The target is a retropepsin domain-containing protein from an unclassified Rhizobacter, possibly just one domain of it: MSSRLSFQIVQDRPLIEVEVKPSLVFQQVFANNAPHLVPSTKQLFLVDTGATFCVIDEGLVANWRLPKNNPVIVGSGTQISAAGWRYDLSLKLQDSQGGSWIHSLVPVATVKPGHFGAEVFAGIIGMDIIKQAVFHLDGPSGSCSLTW

The starting binder is an antibody Fv, numbered sequentially along each chain: VH: EVQLQQSGPELVQPGASVKISCKTSGYTFTNNTMHWVKQSHGKSLEWIGGILPSNGDTSYKQSFKDKATLTVDKSSSTAYMELNSLTSEDSAVYYCATQMFGYWGQGTLVTVSA VL: DILLTQSPAILSVSPGERVSFSCRASQSVSKFLHWFQQRINGSPRLLIEYANQLVSGIPSRFSGSGSGTDFTLTINSVESEDIADYYCQQFLNSPTTFGSGTKLEIK

The site covers two stretches of the target, roughly F26 to S40 and L60 to K68, each part helix and part loop. At the start, CDR-H3 lies against target F30, W64 and R65, CDR-H2 follows target A34, H36 and L37, and framework residue VL E49 forms a salt bridge with target R65. All structures and binding changes here are a computational model's predictions, not observations.

## Step 1

How is predicted binding affected by VH S54E + VH D57N + VL F32W? Positively, and these edits join the running best.

In CDR-H2, VH N57 still rests against target H36 but adds a hydrogen bond to its backbone, plausibly because an amide can donate where aspartate cannot. In CDR-L1, the larger ring of VL W32 keeps target F26 and V29 and reaches P67. VH E54 only grazes target S40. The credit cannot be divided.

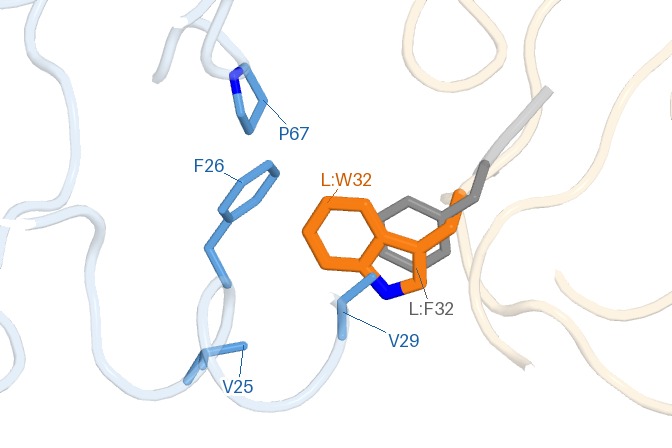
VL F32W beside target F26, V29 and P67, with the old side chain gray, the new one orange and target residues blue. Throughout, dashed lines are the polar contacts of just the one model drawn; the text counts only contacts that most of the models share.

## Step 2

What's the predicted binding outcome of VH L52R + VH S59R + VL Y50F? A large reduction.

In CDR-L2, VL F50 keeps the ring against target F26, L66 and P67 but lacks the hydroxyl that bonded to the backbone of target R65. The CDR-H2 arginines bring charge to nonpolar target L37, A34 and P35, probably a poor match. VH N32 also loses its hydrogen bond to target N63.

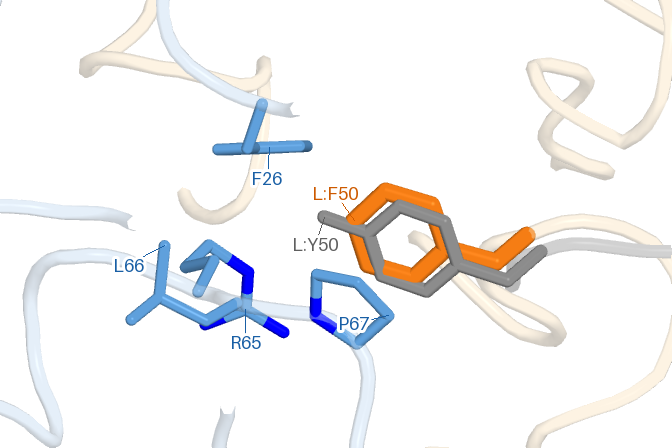
VL Y50F with target F26, R65, L66 and P67.

## Step 3

If VH L52Y + VL W32S + VL Y50S + VL S94N went into the binder, would the modelled complex be more or less stable? Much less stable.

No reliable pose emerges, so only the old contacts offer clues. Small serines replace both VL rings around target F26 and P67, probably removing much buried surface. VH L52 lay against target L37, and VL S94 bonded to the backbone of target N32.

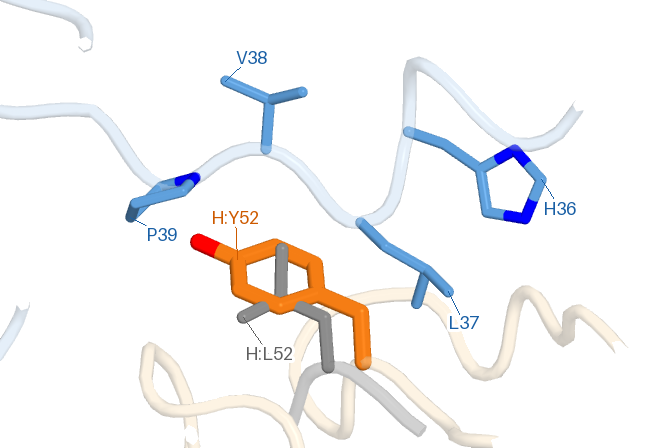
VH L52Y near target H36, L37 and P39.

## Step 4

How is predicted binding affected by VH L52I + VH S59I + VL Y50Q + VL F91T? Very negatively.

The model cannot place this variant with confidence. VL Y50 and F91 offered aromatic surfaces to target F26 and V29 respectively, which smaller polar residues may not replace. The branched isoleucines could also fit differently beside target L37 and A34.

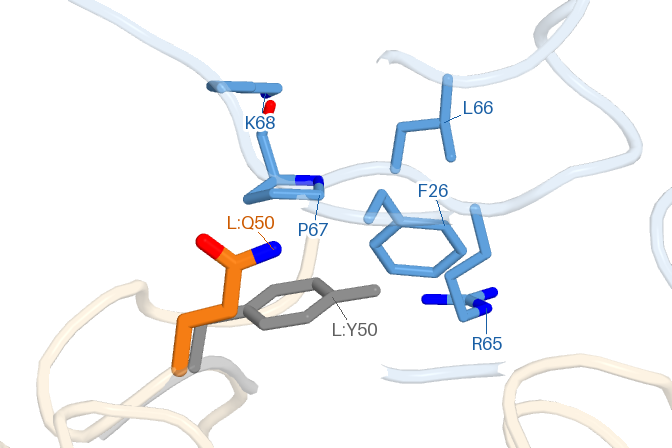
VL Y50Q, laid onto the earlier pose, near target F26, R65 and P67.

## Step 5

What's the predicted binding outcome of VH G50T + VH G102L + VL Y50Q? A steep reduction.

The binding arrangement is uncertain. VH G50 and G102 only skimmed target L37 and R65, but glycines often occupy tight spaces where side chains would crowd. Glutamine at VL 50 can form hydrogen bonds, yet offers target P67 no ring.

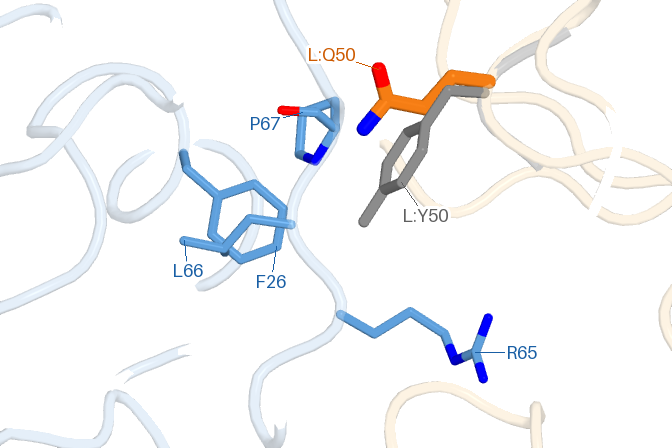
VL Y50Q, overlaid on the earlier pose, with target F26, R65, L66 and P67.

## Step 6

With VH N32Y + VL W32F + VL Q53W, would the modelled complex be more or less stable? Far less stable.

No dependable pose is found. VH N32 and VL Q53 hydrogen-bonded to the backbones of target N63 and K68, and bulky aromatics may be unable to do likewise. The starting design accommodated VL F32, so that reversal seems unlikely to explain everything.

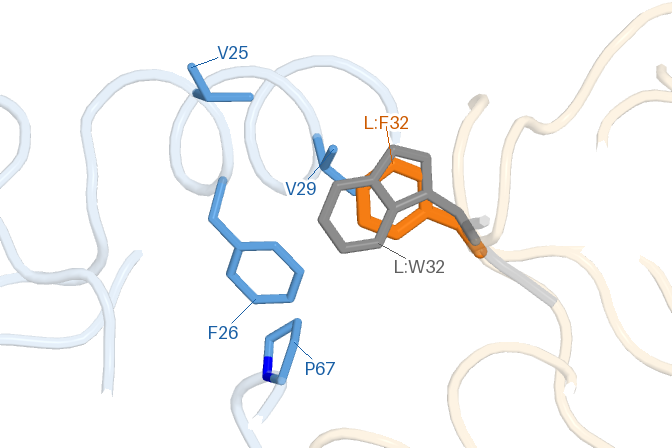
VL W32F beside target F26, V29 and P67.

## Step 7

How is predicted binding affected by VH Y27K + VH G50Y + VH N57D + VH T58S? Very negatively.

VH Y50 gains contact with target N33, A34 and P35, but positions 57 and 58 both lose hydrogen bonds to target H36, and position 27 loses its faint touch on target N63. VH N32 also releases target N63, and VH Q99 leaves target F30 and W64. The new ring's contacts apparently cannot compensate.

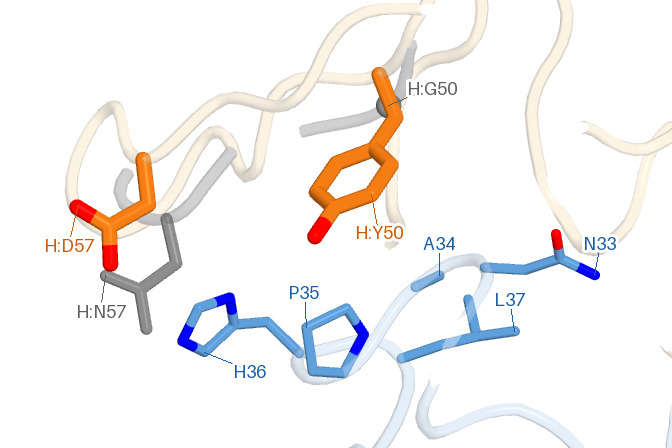
VH G50Y + VH N57D along target N33 to L37.

## Step 8

What's the predicted binding outcome of VH I51R + VL Y50A? A large reduction.

The pose is unresolved. Alanine removes both the ring and the hydroxyl that VL Y50 presented to target R65 through P67. VH I51 hardly met target L37, but this position usually faces inward, so arginine might disturb CDR-H2 itself.

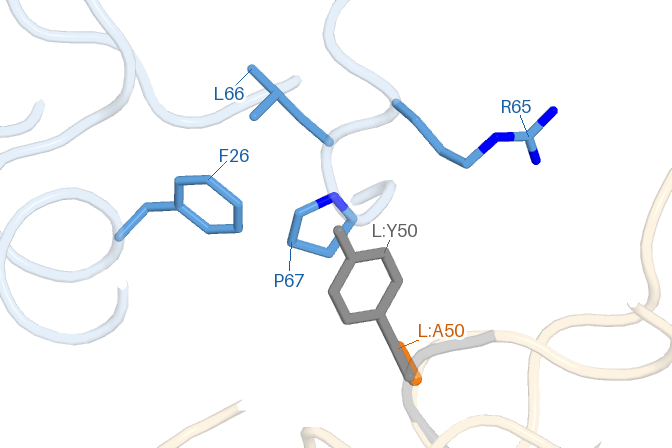
VL Y50A, laid onto the earlier pose, near target F26, R65 and P67.

## Step 9

If VH T58A + VL Y50K + VL N93G went in, would the modelled complex be more or less stable? Much less stable.

No trustworthy pose results. Lysine would replace the tyrosine ring with a positive charge near target R65 and K68, plausibly an unfavorable exchange. VH T58 bonded to target H36 through its backbone, which alanine retains, and VL N93 only brushed target N32 and N33.

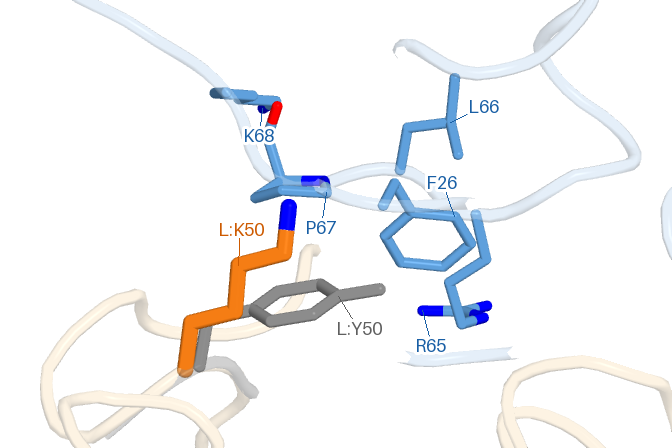
VL Y50K, set on the earlier pose, near target R65, P67 and K68.

## Step 10

How is predicted binding affected by VH N31D + VH L52W + VL Y50G + VL S94R? Very negatively.

The model settles on no convincing arrangement. VH N31 bonded to target N63 and W64, and VL Y50 covered target P67; the first becomes charged and the second loses its side chain. Tryptophan and arginine may crowd target L37 and N32, where smaller residues fitted.

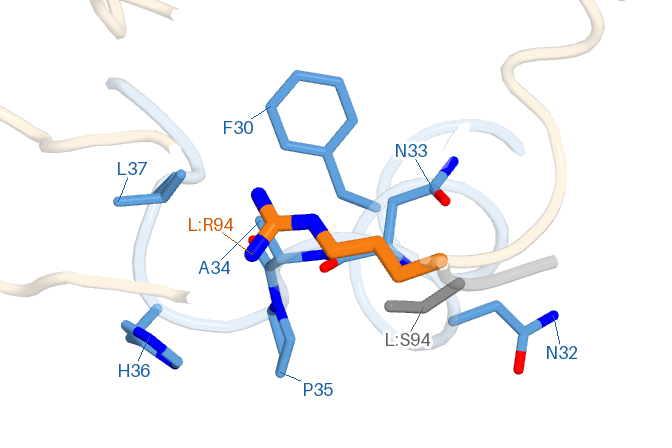
VL S94R, laid onto the earlier pose, near target N32, N33 and A34.

## Step 11

What's the predicted binding outcome of VH T33D + VL Q53N? A reduction.

VL N53, one carbon shorter than glutamine, no longer holds target K68. In CDR-H1, VH D33 trades a marginal contact with target L37 for one with F30, putting charge in greasy surroundings. VH Q99 shifts from target F30 and W64 toward N63 and R65, while VH N32 loses its bond to target N63.

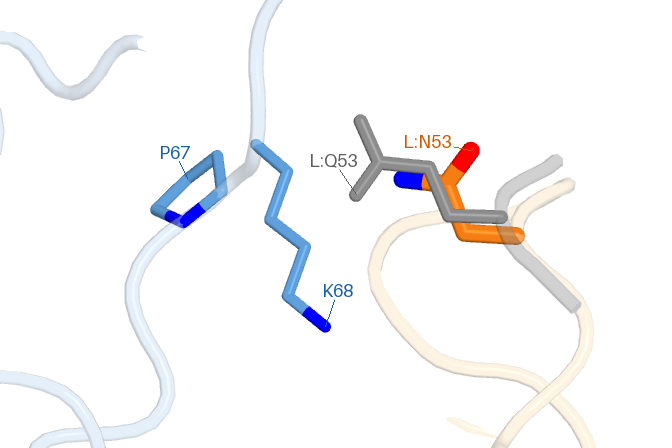
VL Q53N beside target P67 and K68.

## Step 12

With VH T33I + VH Q99S, would the modelled complex be more or less stable? More stable, and the pair enters the running best.

Where threonine only grazed target L37, VH I33 nestles against target F30, A31 and L37. In CDR-H3, the smaller VH S99 keeps target F30 but gives up W64. Filling the nonpolar patch is a likely explanation, though neither edit is tested alone.

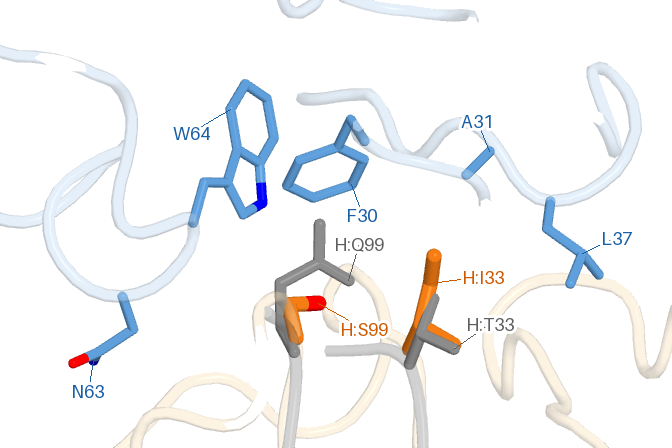
VH Q99S + VH T33I among target F30, A31, L37 and W64.

## Step 13

How is predicted binding affected by VH E54S + VH S99Q + VL W32F + VL N52S? Very negatively.

VH Q99 meets target W64 instead of F30, and VH I33 loses target A31, suggesting that glutamine fits poorly alongside isoleucine. Backbone bonds from VH T58 to target H36 and VL T96 to target N32 disappear. VL F32 keeps target F26 and V29, while VH 54 and VL 52 had little or no contact to lose.

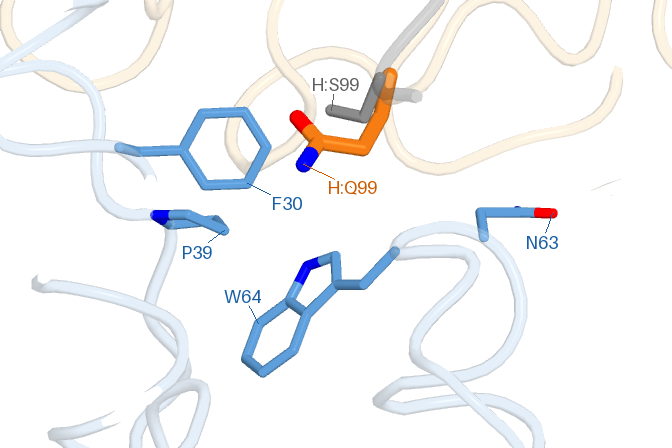
VH S99Q near target F30, N63 and W64.

## Step 14

What's the predicted binding outcome of VH G26S + VH N57I + VH Y103N + VL T96R? A steep reduction.

The binder's placement is uncertain. Isoleucine cannot supply the side-chain hydrogen bond from VH N57 to target H36, and arginine may be too long where VL T96 met target N32. VH G26 and Y103 had little or no direct involvement.

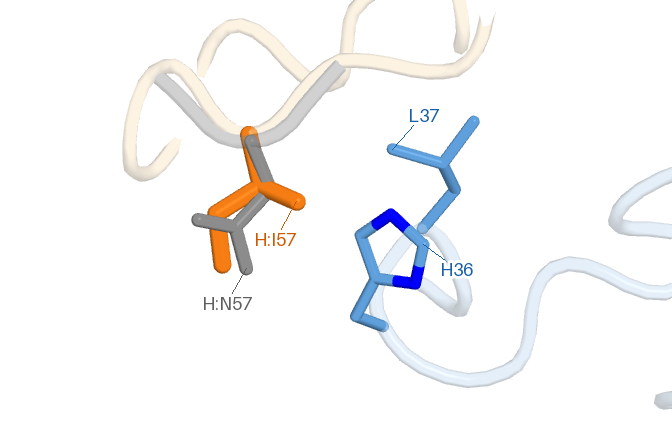
VH N57I, laid onto the earlier pose, beside target H36 and L37.

## Step 15

If VH Y27G + VH G56D + VL L92I + VL N93G went in, would the modelled complex be more or less stable? More stable, so all four join the running best.

In CDR-L3, VL G93 turns a glancing contact into a backbone hydrogen bond with target N32, perhaps through added flexibility. VL I92 keeps its backbone bond to target N33, though VL S94 loses some packing. Neither edited VH residue holds the target, yet VH N55 gains a bond to target H36, and VH S99 to target N63 and R65, so the loops may have resettled. VL N93G also appears in step 9, so it guarantees nothing alone.

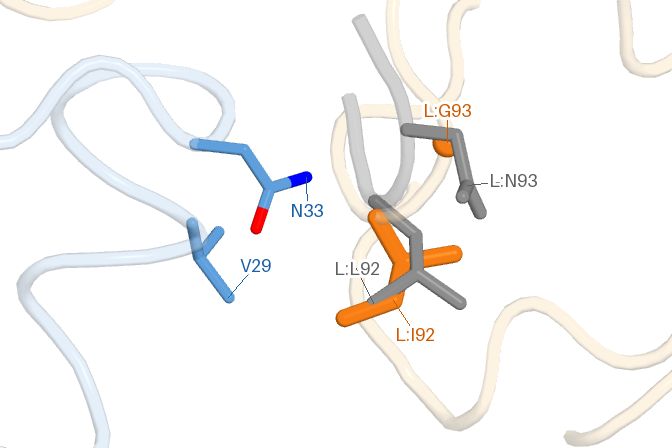
VL L92I + VL N93G near target V29 and N33.

## Step 16

How is predicted binding affected by VH N31I + VH N57S + VL Y50S? Very negatively.

No credible pose is obtained. Serines may be too short to reach the backbones of target H36 and R65 as VH N57 and VL Y50 did. VH N31 bonded to target W64 through its backbone, so that contact says little about isoleucine's effect.

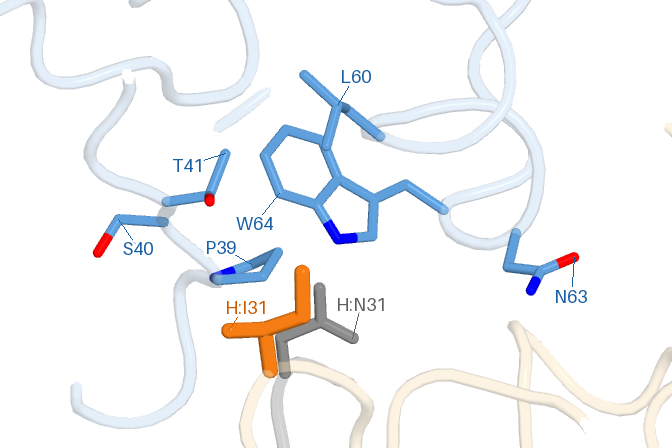
VH N31I near target P39, N63 and W64.

## The resulting design

The best design comes from step 15. It carries VH Y27G + T33I + S54E + G56D + D57N + Q99S and VL F32W + L92I + N93G, and is predicted to bind far better than the start, with a confidently modelled interface.

Its sequence is: VH: EVQLQQSGPELVQPGASVKISCKTSGGTFTNNIMHWVKQSHGKSLEWIGGILPENDNTSYKQSFKDKATLTVDKSSSTAYMELNSLTSEDSAVYYCATSMFGYWGQGTLVTVSA VL: DILLTQSPAILSVSPGERVSFSCRASQSVSKWLHWFQQRINGSPRLLIEYANQLVSGIPSRFSGSGSGTDFTLTINSVESEDIADYYCQQFIGSPTTFGSGTKLEIK

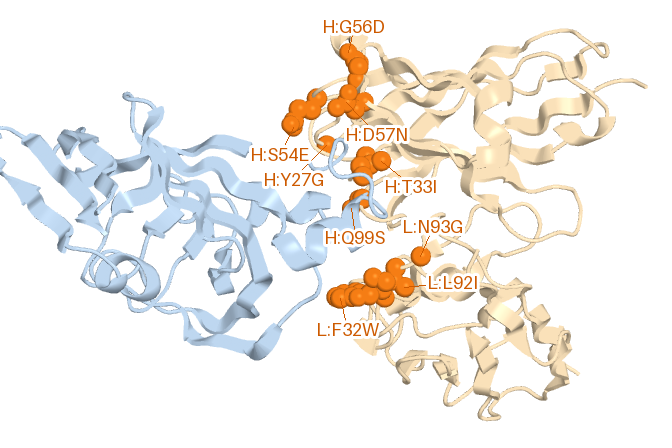
The whole final complex, with the target pale blue, the binder pale orange and side chains that differ from the start as orange spheres.

## What this target wants

The predictions favor aromatic cover for target F26, V29 and P67, supplied by VL W32, Y50 and F91. Every variant lacking VL Y50 fares far worse, although each carries other edits too. Around target F30, A31 and L37, they favor aliphatic side chains, VH I33, L52 and M100, with a small serine at VH 99.

The polar contacts mostly involve the target's backbone. The favored design has amides at VH 55 and 57 for target H36, at VH 32 for target N63 and at VL 53 for target K68, where glutamine supplies the reach. CDR-L3, with glycine at 93, bonds through its own backbone to target N32 and N33, and VL E49 balances target R65.

Since edits always come in groups, the cautions are inferences: avoid stripping the VL rings, placing charge against the nonpolar patch, crowding CDR-H2 with bulky residues, or removing the side chains that hydrogen-bond to the target's backbone.